# Tuning a nanobody against a DUF2147 protein

The target was a DUF2147 domain-containing protein from Pseudomonadota: MRAIQTFALLAAILPSLALAQASPVGRWKTIDDETGKVKSIVEITESGGKLRGQVVEILQSDRGPNPTCDKCKGANKDKPIKGMTILWDLVQGGDGWEGGTILDPAKGKTYRSKAKLIDANRLGVSGCVAFICREQVWVRE

The starting binder was a 114-residue nanobody: QVQLVETGGGLVQPGGSLRLSCTASGFTVEKYHMTWYRQAPGKQRELVAVIYPYTGRTNYTDSVRGRFTISRDNTKNMVYLQMNSLKPEDTAVYYCNVFMDDSWGQGTQVTVSS

A model of the two together, with the target as the first chain:
């Protein structure tokens, strides 16, 4: 019958579900600034209104197939980077997510972090020191 | 290998001007957040200014805003810090650096004294 009308309602709803619910939650490719290649996959999850990001795959590494955080301090010292939480405590605020911390496992250093969806498939993730922020664009898997 | 050489420091009177230069090798300055830091005797190194990759947008710590200007010359692969209206509290060793990088040059001494 007029299945076109029913299909049009489903089409308007189904495509918009991803856009209407676009969020930082999900799996993200991190890009090496030097080579342009995918370096790792980070999975962002939400619990208690806070985001956390965990490295779930290593795709490129100058330190062999199973790099560790040899420059980290505390609990992350010498732990495998695969499986490591590198982003945490982001909460919604401003035009995105803020108040978090990001770990650079190559240097073992943490930075204040914020994040903003550029669009459904691109996440701007920033590390900040004082008044300077450096943004990297992660691409949804 | 990343290398950074700072020049242009010196002794100036309060109210004077200096222009610092940073010659970079081993990378292209346009691609990175280029920064100036300073370190006064007995104090920790502090961020002074940044120029952002490609766009060339700039930012400054509050104590130098309106007096200092960071710039770059992409054809010479150089970064500059124009320092105007200098004050005794600007006395420090000045360093250029790639933001979040651990490699430091020798710096250049700026002394503001009457």

Numbering runs sequentially along each chain, not by an antibody scheme. Every structure and every effect on binding described here was computed, not measured.

The site on the target combined a largely hydrophobic stretch, G127 through C133, with the nearby aromatic Y111 and the charged E34, K107, K109 and R134. Most of these lay in strands, while E34, K107, A130 and F131 lay in loops. The nanobody met them with all three CDRs and with framework residues L47 and T61. Each design added substitutions to the working design, meaning the best one so far.

## 1. Y32D and Y52W

Substituting Y32D in CDR1 and Y52W in CDR2 was predicted to diminish binding greatly. The binder's Y32 had hydrogen-bonded to the target's E34, while Y52 only grazed the target's F131, I132 and C133. The variant could not be placed reliably. Aspartate may have repelled E34, or tryptophan may have crowded its neighbors, but the two effects could not be separated.

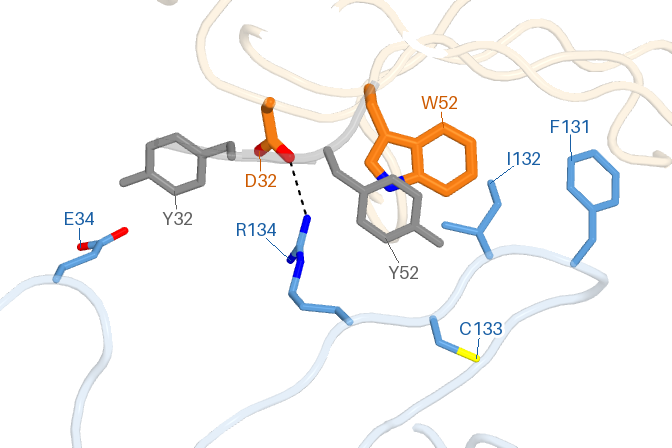
Y32D and Y52W near the target's E34 and F131 to R134, with old side chains in gray, new ones in orange and target residues in blue. The close-ups each come from a single predicted structure, whose polar contacts are dashed; the description keeps to bonds found in a majority of the models.

## 2. D101E

With D101E in CDR3, predicted affinity stayed about the same. The aspartate had scarcely reached the target's K107, and the longer glutamate formed a salt bridge with it. That new contact brought no clear gain, perhaps because pairing two flexible, water-loving side chains costs about as much as it returns. The starting nanobody remained the working design.

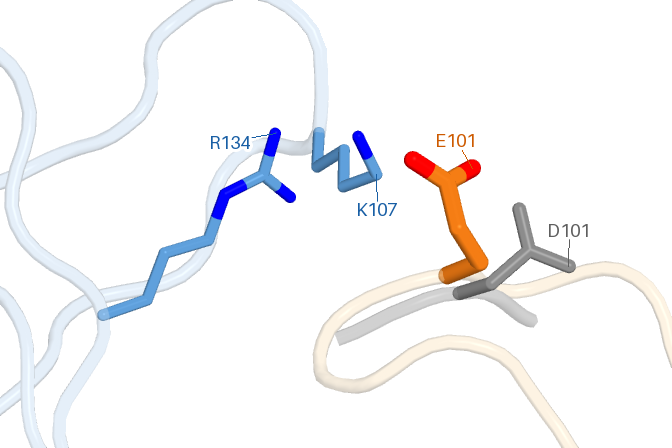
D101E with the target's K107 and R134.

## 3. D102P

D102P, the next position along CDR3, ranked worse. The aspartate had formed a salt bridge with the target's K109, and the proline variant had no dependable binding pose. Proline removes the charge and restricts the backbone, and either could have contributed.

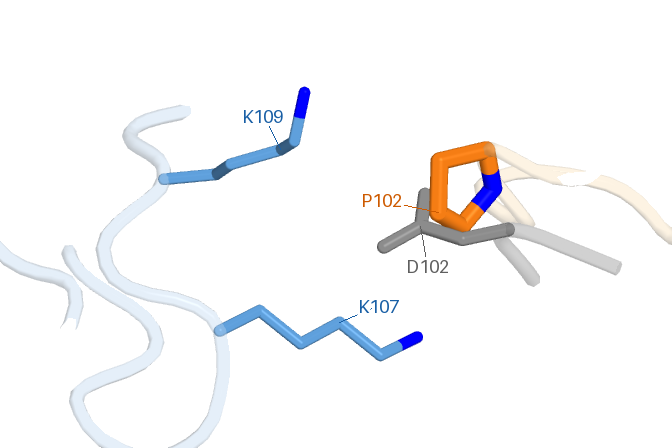
D102P beside the target's K107 and K109.

## 4. M100I

Predicted affinity decreased sharply with M100I in CDR3. The methionine had rested against the target's Y111, G127 and R134, while its backbone hydrogen-bonded to the target's K107. No trustworthy complex emerged with isoleucine. Both residues are hydrophobic, but isoleucine is shorter and branches near the backbone, so it may have lacked the reach and flexibility this spot needed.

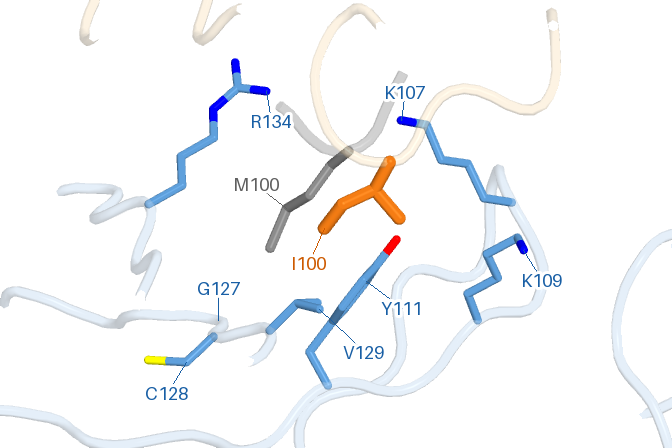
M100I among target residues including K107, Y111, G127 and R134.

## 5. F99W and D101E

The CDR3 pair F99W and D101E was predicted to bind far worse. The binder's F99 had nestled against the target's V129, I132, C133 and R134, and the variant's placement was uncertain. Since D101E alone had been neutral on the same background, the tryptophan was the likely cause. Its larger ring may not have fitted the space phenylalanine occupied.

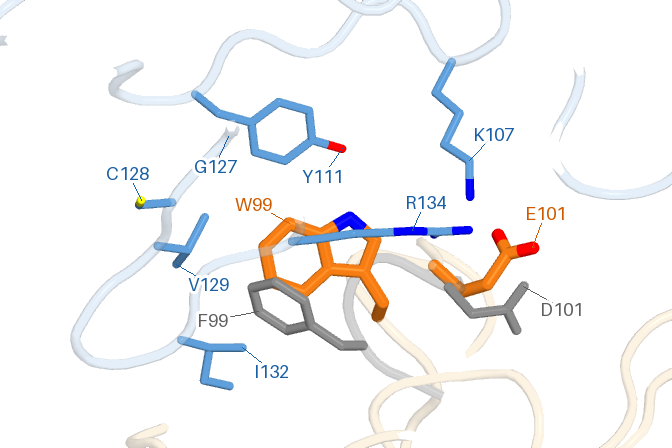
F99W and D101E with target residues including K107, V129, I132 and R134.

## 6. V50F and D102Q

Combining V50F in CDR2 with D102Q in CDR3 caused a large decrease in predicted affinity. The binder's V50 had leaned on the target's I132, and D102 had paired with the target's K109. The variant gave no reliable pose. Phenylalanine could have overfilled a valine-sized space, and glutamine gave up the charge, but neither was tested alone.

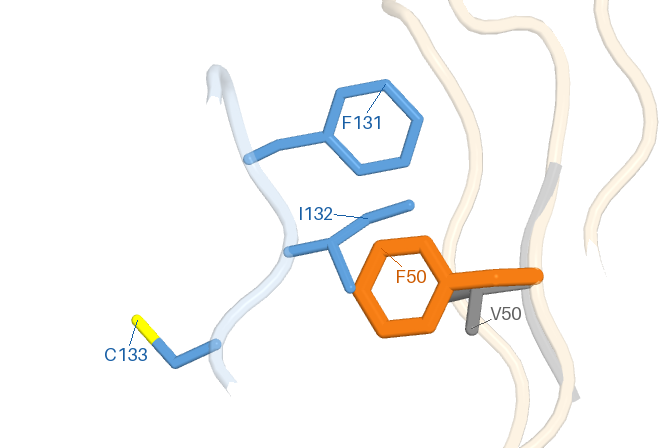
V50F, laid onto the earlier design's pose, near the target's F131, I132 and C133.

## 7. Y32K

Y32K in CDR1 was predicted to boost binding. The tyrosine's hydrogen bond to the target's E34 gave way to a salt bridge from the lysine. A long, positively charged side chain is a natural partner for glutamate, and that attraction plausibly explained the gain. Y32K was carried forward in the working design.

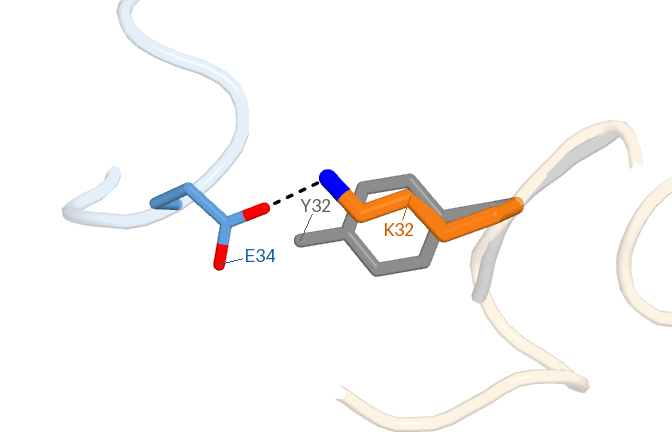
Y32K next to the target's E34.

## 8. F99G

F99G ranked far worse than the new working design. Glycine removed the whole ring that had contacted the target's V129, I132, C133 and R134, and the complex could no longer be modelled with confidence. The substitution probably left a gap in the interface and may also have loosened CDR3.

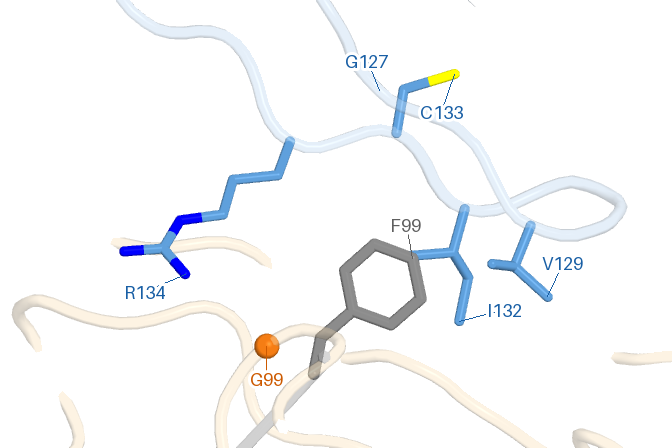
F99G facing the target's G127, V129, I132, C133 and R134.

## 9. F99D

The F99D variant was predicted to bind much worse, and no convincing pose was found. Aspartate might in principle have paired with the target's R134, but the phenylalanine's other partners there were the nonpolar V129, I132 and C133. A small charged group would cover them poorly and be costly to pull out of water.

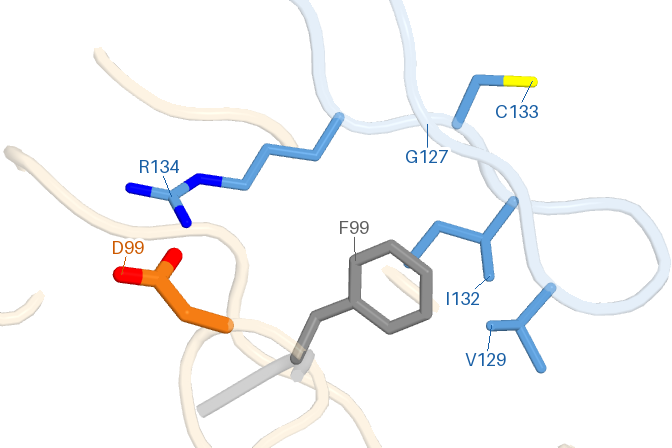
F99D with the target's G127, V129, I132, C133 and R134.

## 10. D102N

Predicted affinity decreased with D102N. The binder still reached the target's K109, but through a hydrogen bond instead of a salt bridge. Asparagine is almost the same shape as aspartate, so the likely problem was giving up the charge while adding nothing in its place.

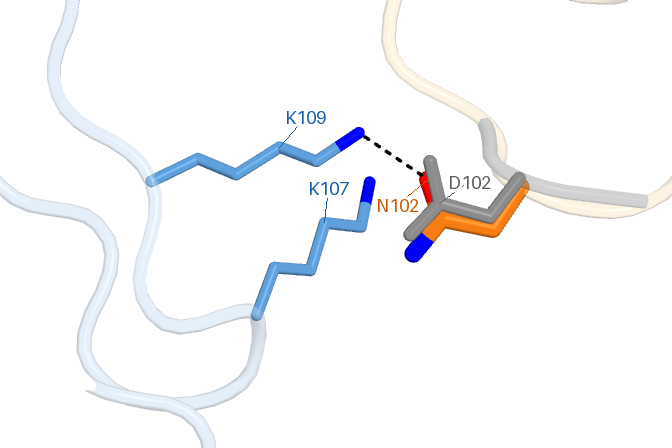
D102N alongside the target's K107 and K109.

## 11. H33W

H33W in CDR1 ranked better. The histidine had hydrogen-bonded to the backbone of the target's C133 and touched R134. Tryptophan lost that bond but lay across the target's I132, C133 and R134, so broader nonpolar contact apparently outweighed the loss.

Other contacts shifted too: the binder's L47 moved from the target's V129 to A130, and the binder's F99 lost touch with C133. H33W joined Y32K in the working design.

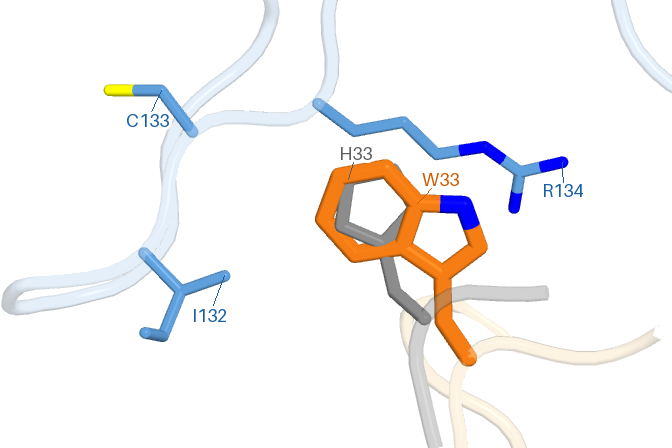
H33W with the target's I132, C133 and R134.

## 12. K32Y and D101E

Together, K32Y and D101E were predicted to diminish binding substantially. The restored tyrosine held no lasting contact with the target, so the salt bridge to the target's E34 was lost. The binder's E101 again paired with the target's K107, and its M100 picked up the target's V129, but these did not compensate. Earlier single substitutions pointed to the missing lysine as the main cause, although neither change was isolated with W33 present.

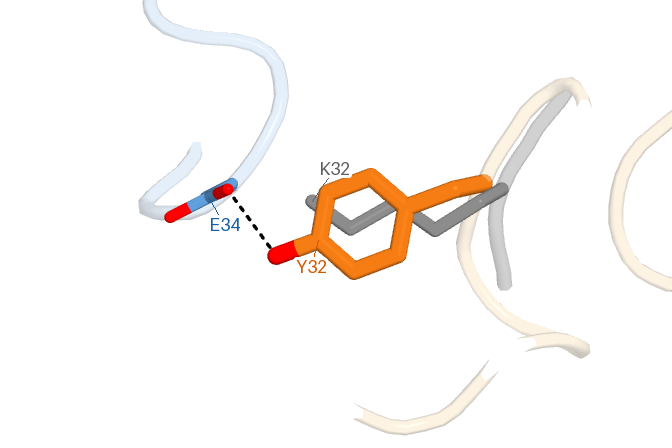
K32Y near the target's E34.

## 13. F99Q

With F99Q, predicted affinity decreased steeply. In the working design the phenylalanine sat against the target's V129, I132 and R134, and the glutamine variant could not be positioned with any certainty. Glutamine is longer than aspartate and uncharged, yet it still offers no broad hydrophobic face, which was probably what this patch required.

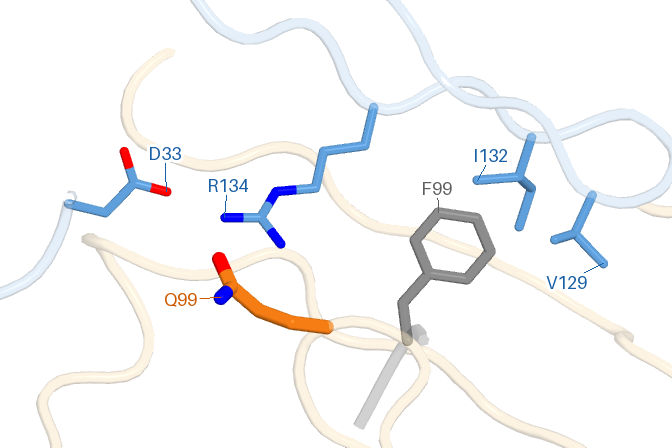
F99Q with the target's D33, V129, I132 and R134.

## 14. N59S and F99Y

N59S in CDR2, made together with F99Y, ranked much worse and yielded no reliable complex. The binder's N59 had touched the target's F131 and I132, which a shorter serine might not reach. Tyrosine kept the ring at position 99 but added a hydroxyl near the target's nonpolar V129 and I132. Either substitution, or both, could have been responsible.

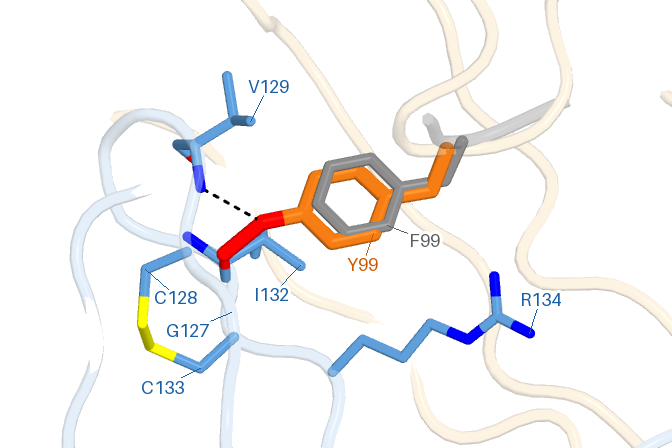
F99Y near target residues including V129, I132, C133 and R134.

## 15. M100G

M100G was predicted to bind far worse, with no well-defined pose. Glycine could in principle keep the backbone hydrogen bond to the target's K107, but it had no side chain to lay against the target's Y111, G127 and R134. As with isoleucine, the result suggested that methionine's long, flexible side chain mattered.

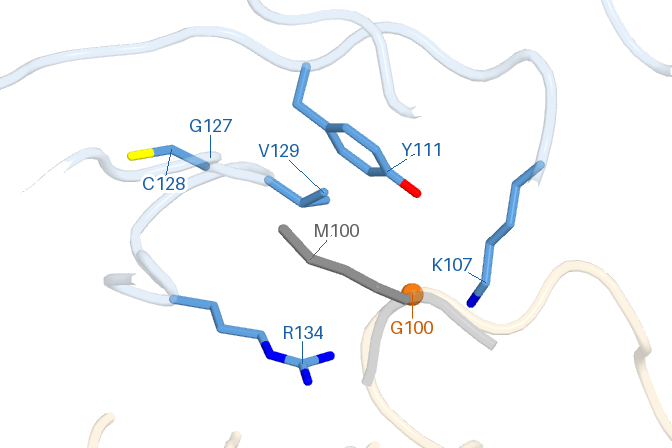
M100G with target residues including K107, Y111, G127 and R134.

## 16. D101R

A large decrease in predicted affinity followed D101R. The aspartate had only brushed the target's K107, and the arginine made no persistent contact, so lost contacts did not explain the size of the drop. Repulsion from this lysine-bearing part of the target was a plausible reason, consistent with glutamate having been tolerated here.

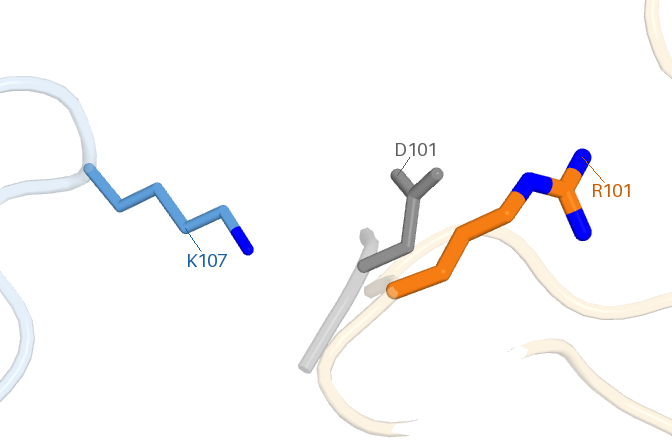
D101R near the target's K107.

## 17. F99W and M100N

The double substitution F99W and M100N was predicted to diminish binding severely, leaving the pose unresolved. It altered both the ring against the target's V129, I132 and R134 and the methionine against its Y111, G127 and R134. Tryptophan may have been too bulky and asparagine too short and polar, though their shares of the loss were unknown.

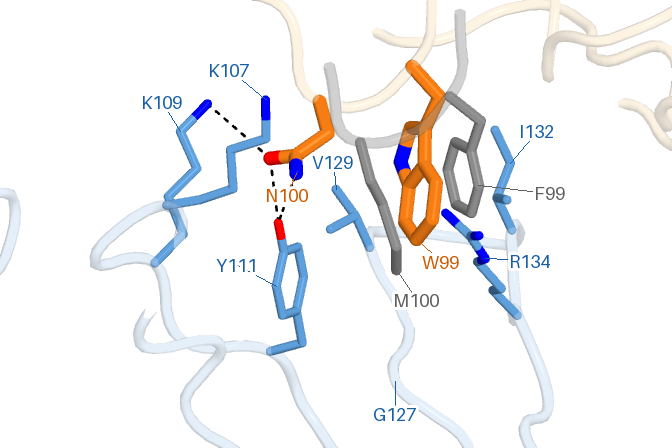
F99W and M100N among target residues including Y111, G127, V129, I132 and R134.

## 18. P53N and D102W

Predicted affinity increased with P53N in CDR2 and D102W in CDR3. Neither proline nor asparagine at position 53 kept contact with the target. At position 102, the salt bridge to the target's K109 disappeared, and tryptophan instead pressed against the target's K109, Y111 and V129 and hydrogen-bonded to Y111. The binder's M100 also gained the target's V129 and let go of R134.

An indole ring can lie along lysine's hydrocarbon chain and cover nearby nonpolar surface, so it may have repaid the lost charge in a way asparagine could not. The contacts pointed to D102W, but an indirect effect of P53N could not be excluded. Both were kept.

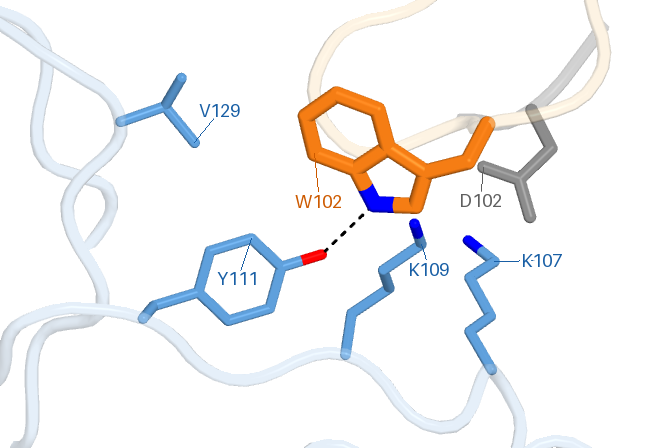
D102W with the target's K107, K109, Y111 and V129.

## The final design

The best design carried Y32K, H33W, P53N and D102W. It ranked far better than the starting nanobody, and its interface was predicted with moderate confidence.

Its sequence was: QVQLVETGGGLVQPGGSLRLSCTASGFTVEKKWMTWYRQAPGKQRELVAVIYNYTGRTNYTDSVRGRFTISRDNTKNMVYLQMNSLKPEDTAVYYCNVFMDWSWGQGTQVTVSS

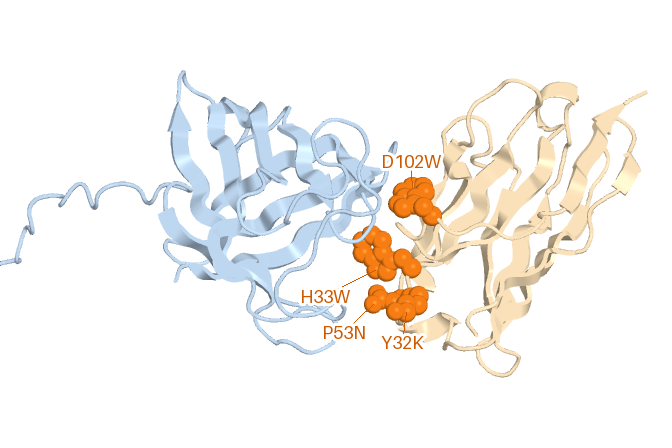
The whole final complex, with the target in pale blue, the binder in pale orange and side chains that differ from the start as orange spheres.

## What this target wants from a binder

The predictions favored broad hydrophobic coverage of the target's V129 to R134 stretch and Y111. In CDR3, that meant keeping F99 against V129, I132 and R134, and M100 against Y111, G127 and V129 with its backbone bonded to K107. Every design that replaced either residue ranked far worse, even with similar side chains. The binder's L47, V50, Y52, N59 and T61 completed the contact around the target's A130, F131 and I132, though none was tested alone.

In CDR1, the predictions favored lysine at position 32 to pair with the target's E34, and tryptophan at 33 to cover its I132, C133 and R134. At binder position 102, tryptophan against the target's K109, Y111 and V129 was preferred, with the caveat that it arrived alongside P53N. Aspartate there ranked above asparagine or proline.

Position 101 accepted either acidic residue, although the added salt bridge gave no predicted benefit. The things to avoid were arginine at 101, shrinking F99 or making it polar, shortening M100, and giving up the charge at 102 without adding contact in return.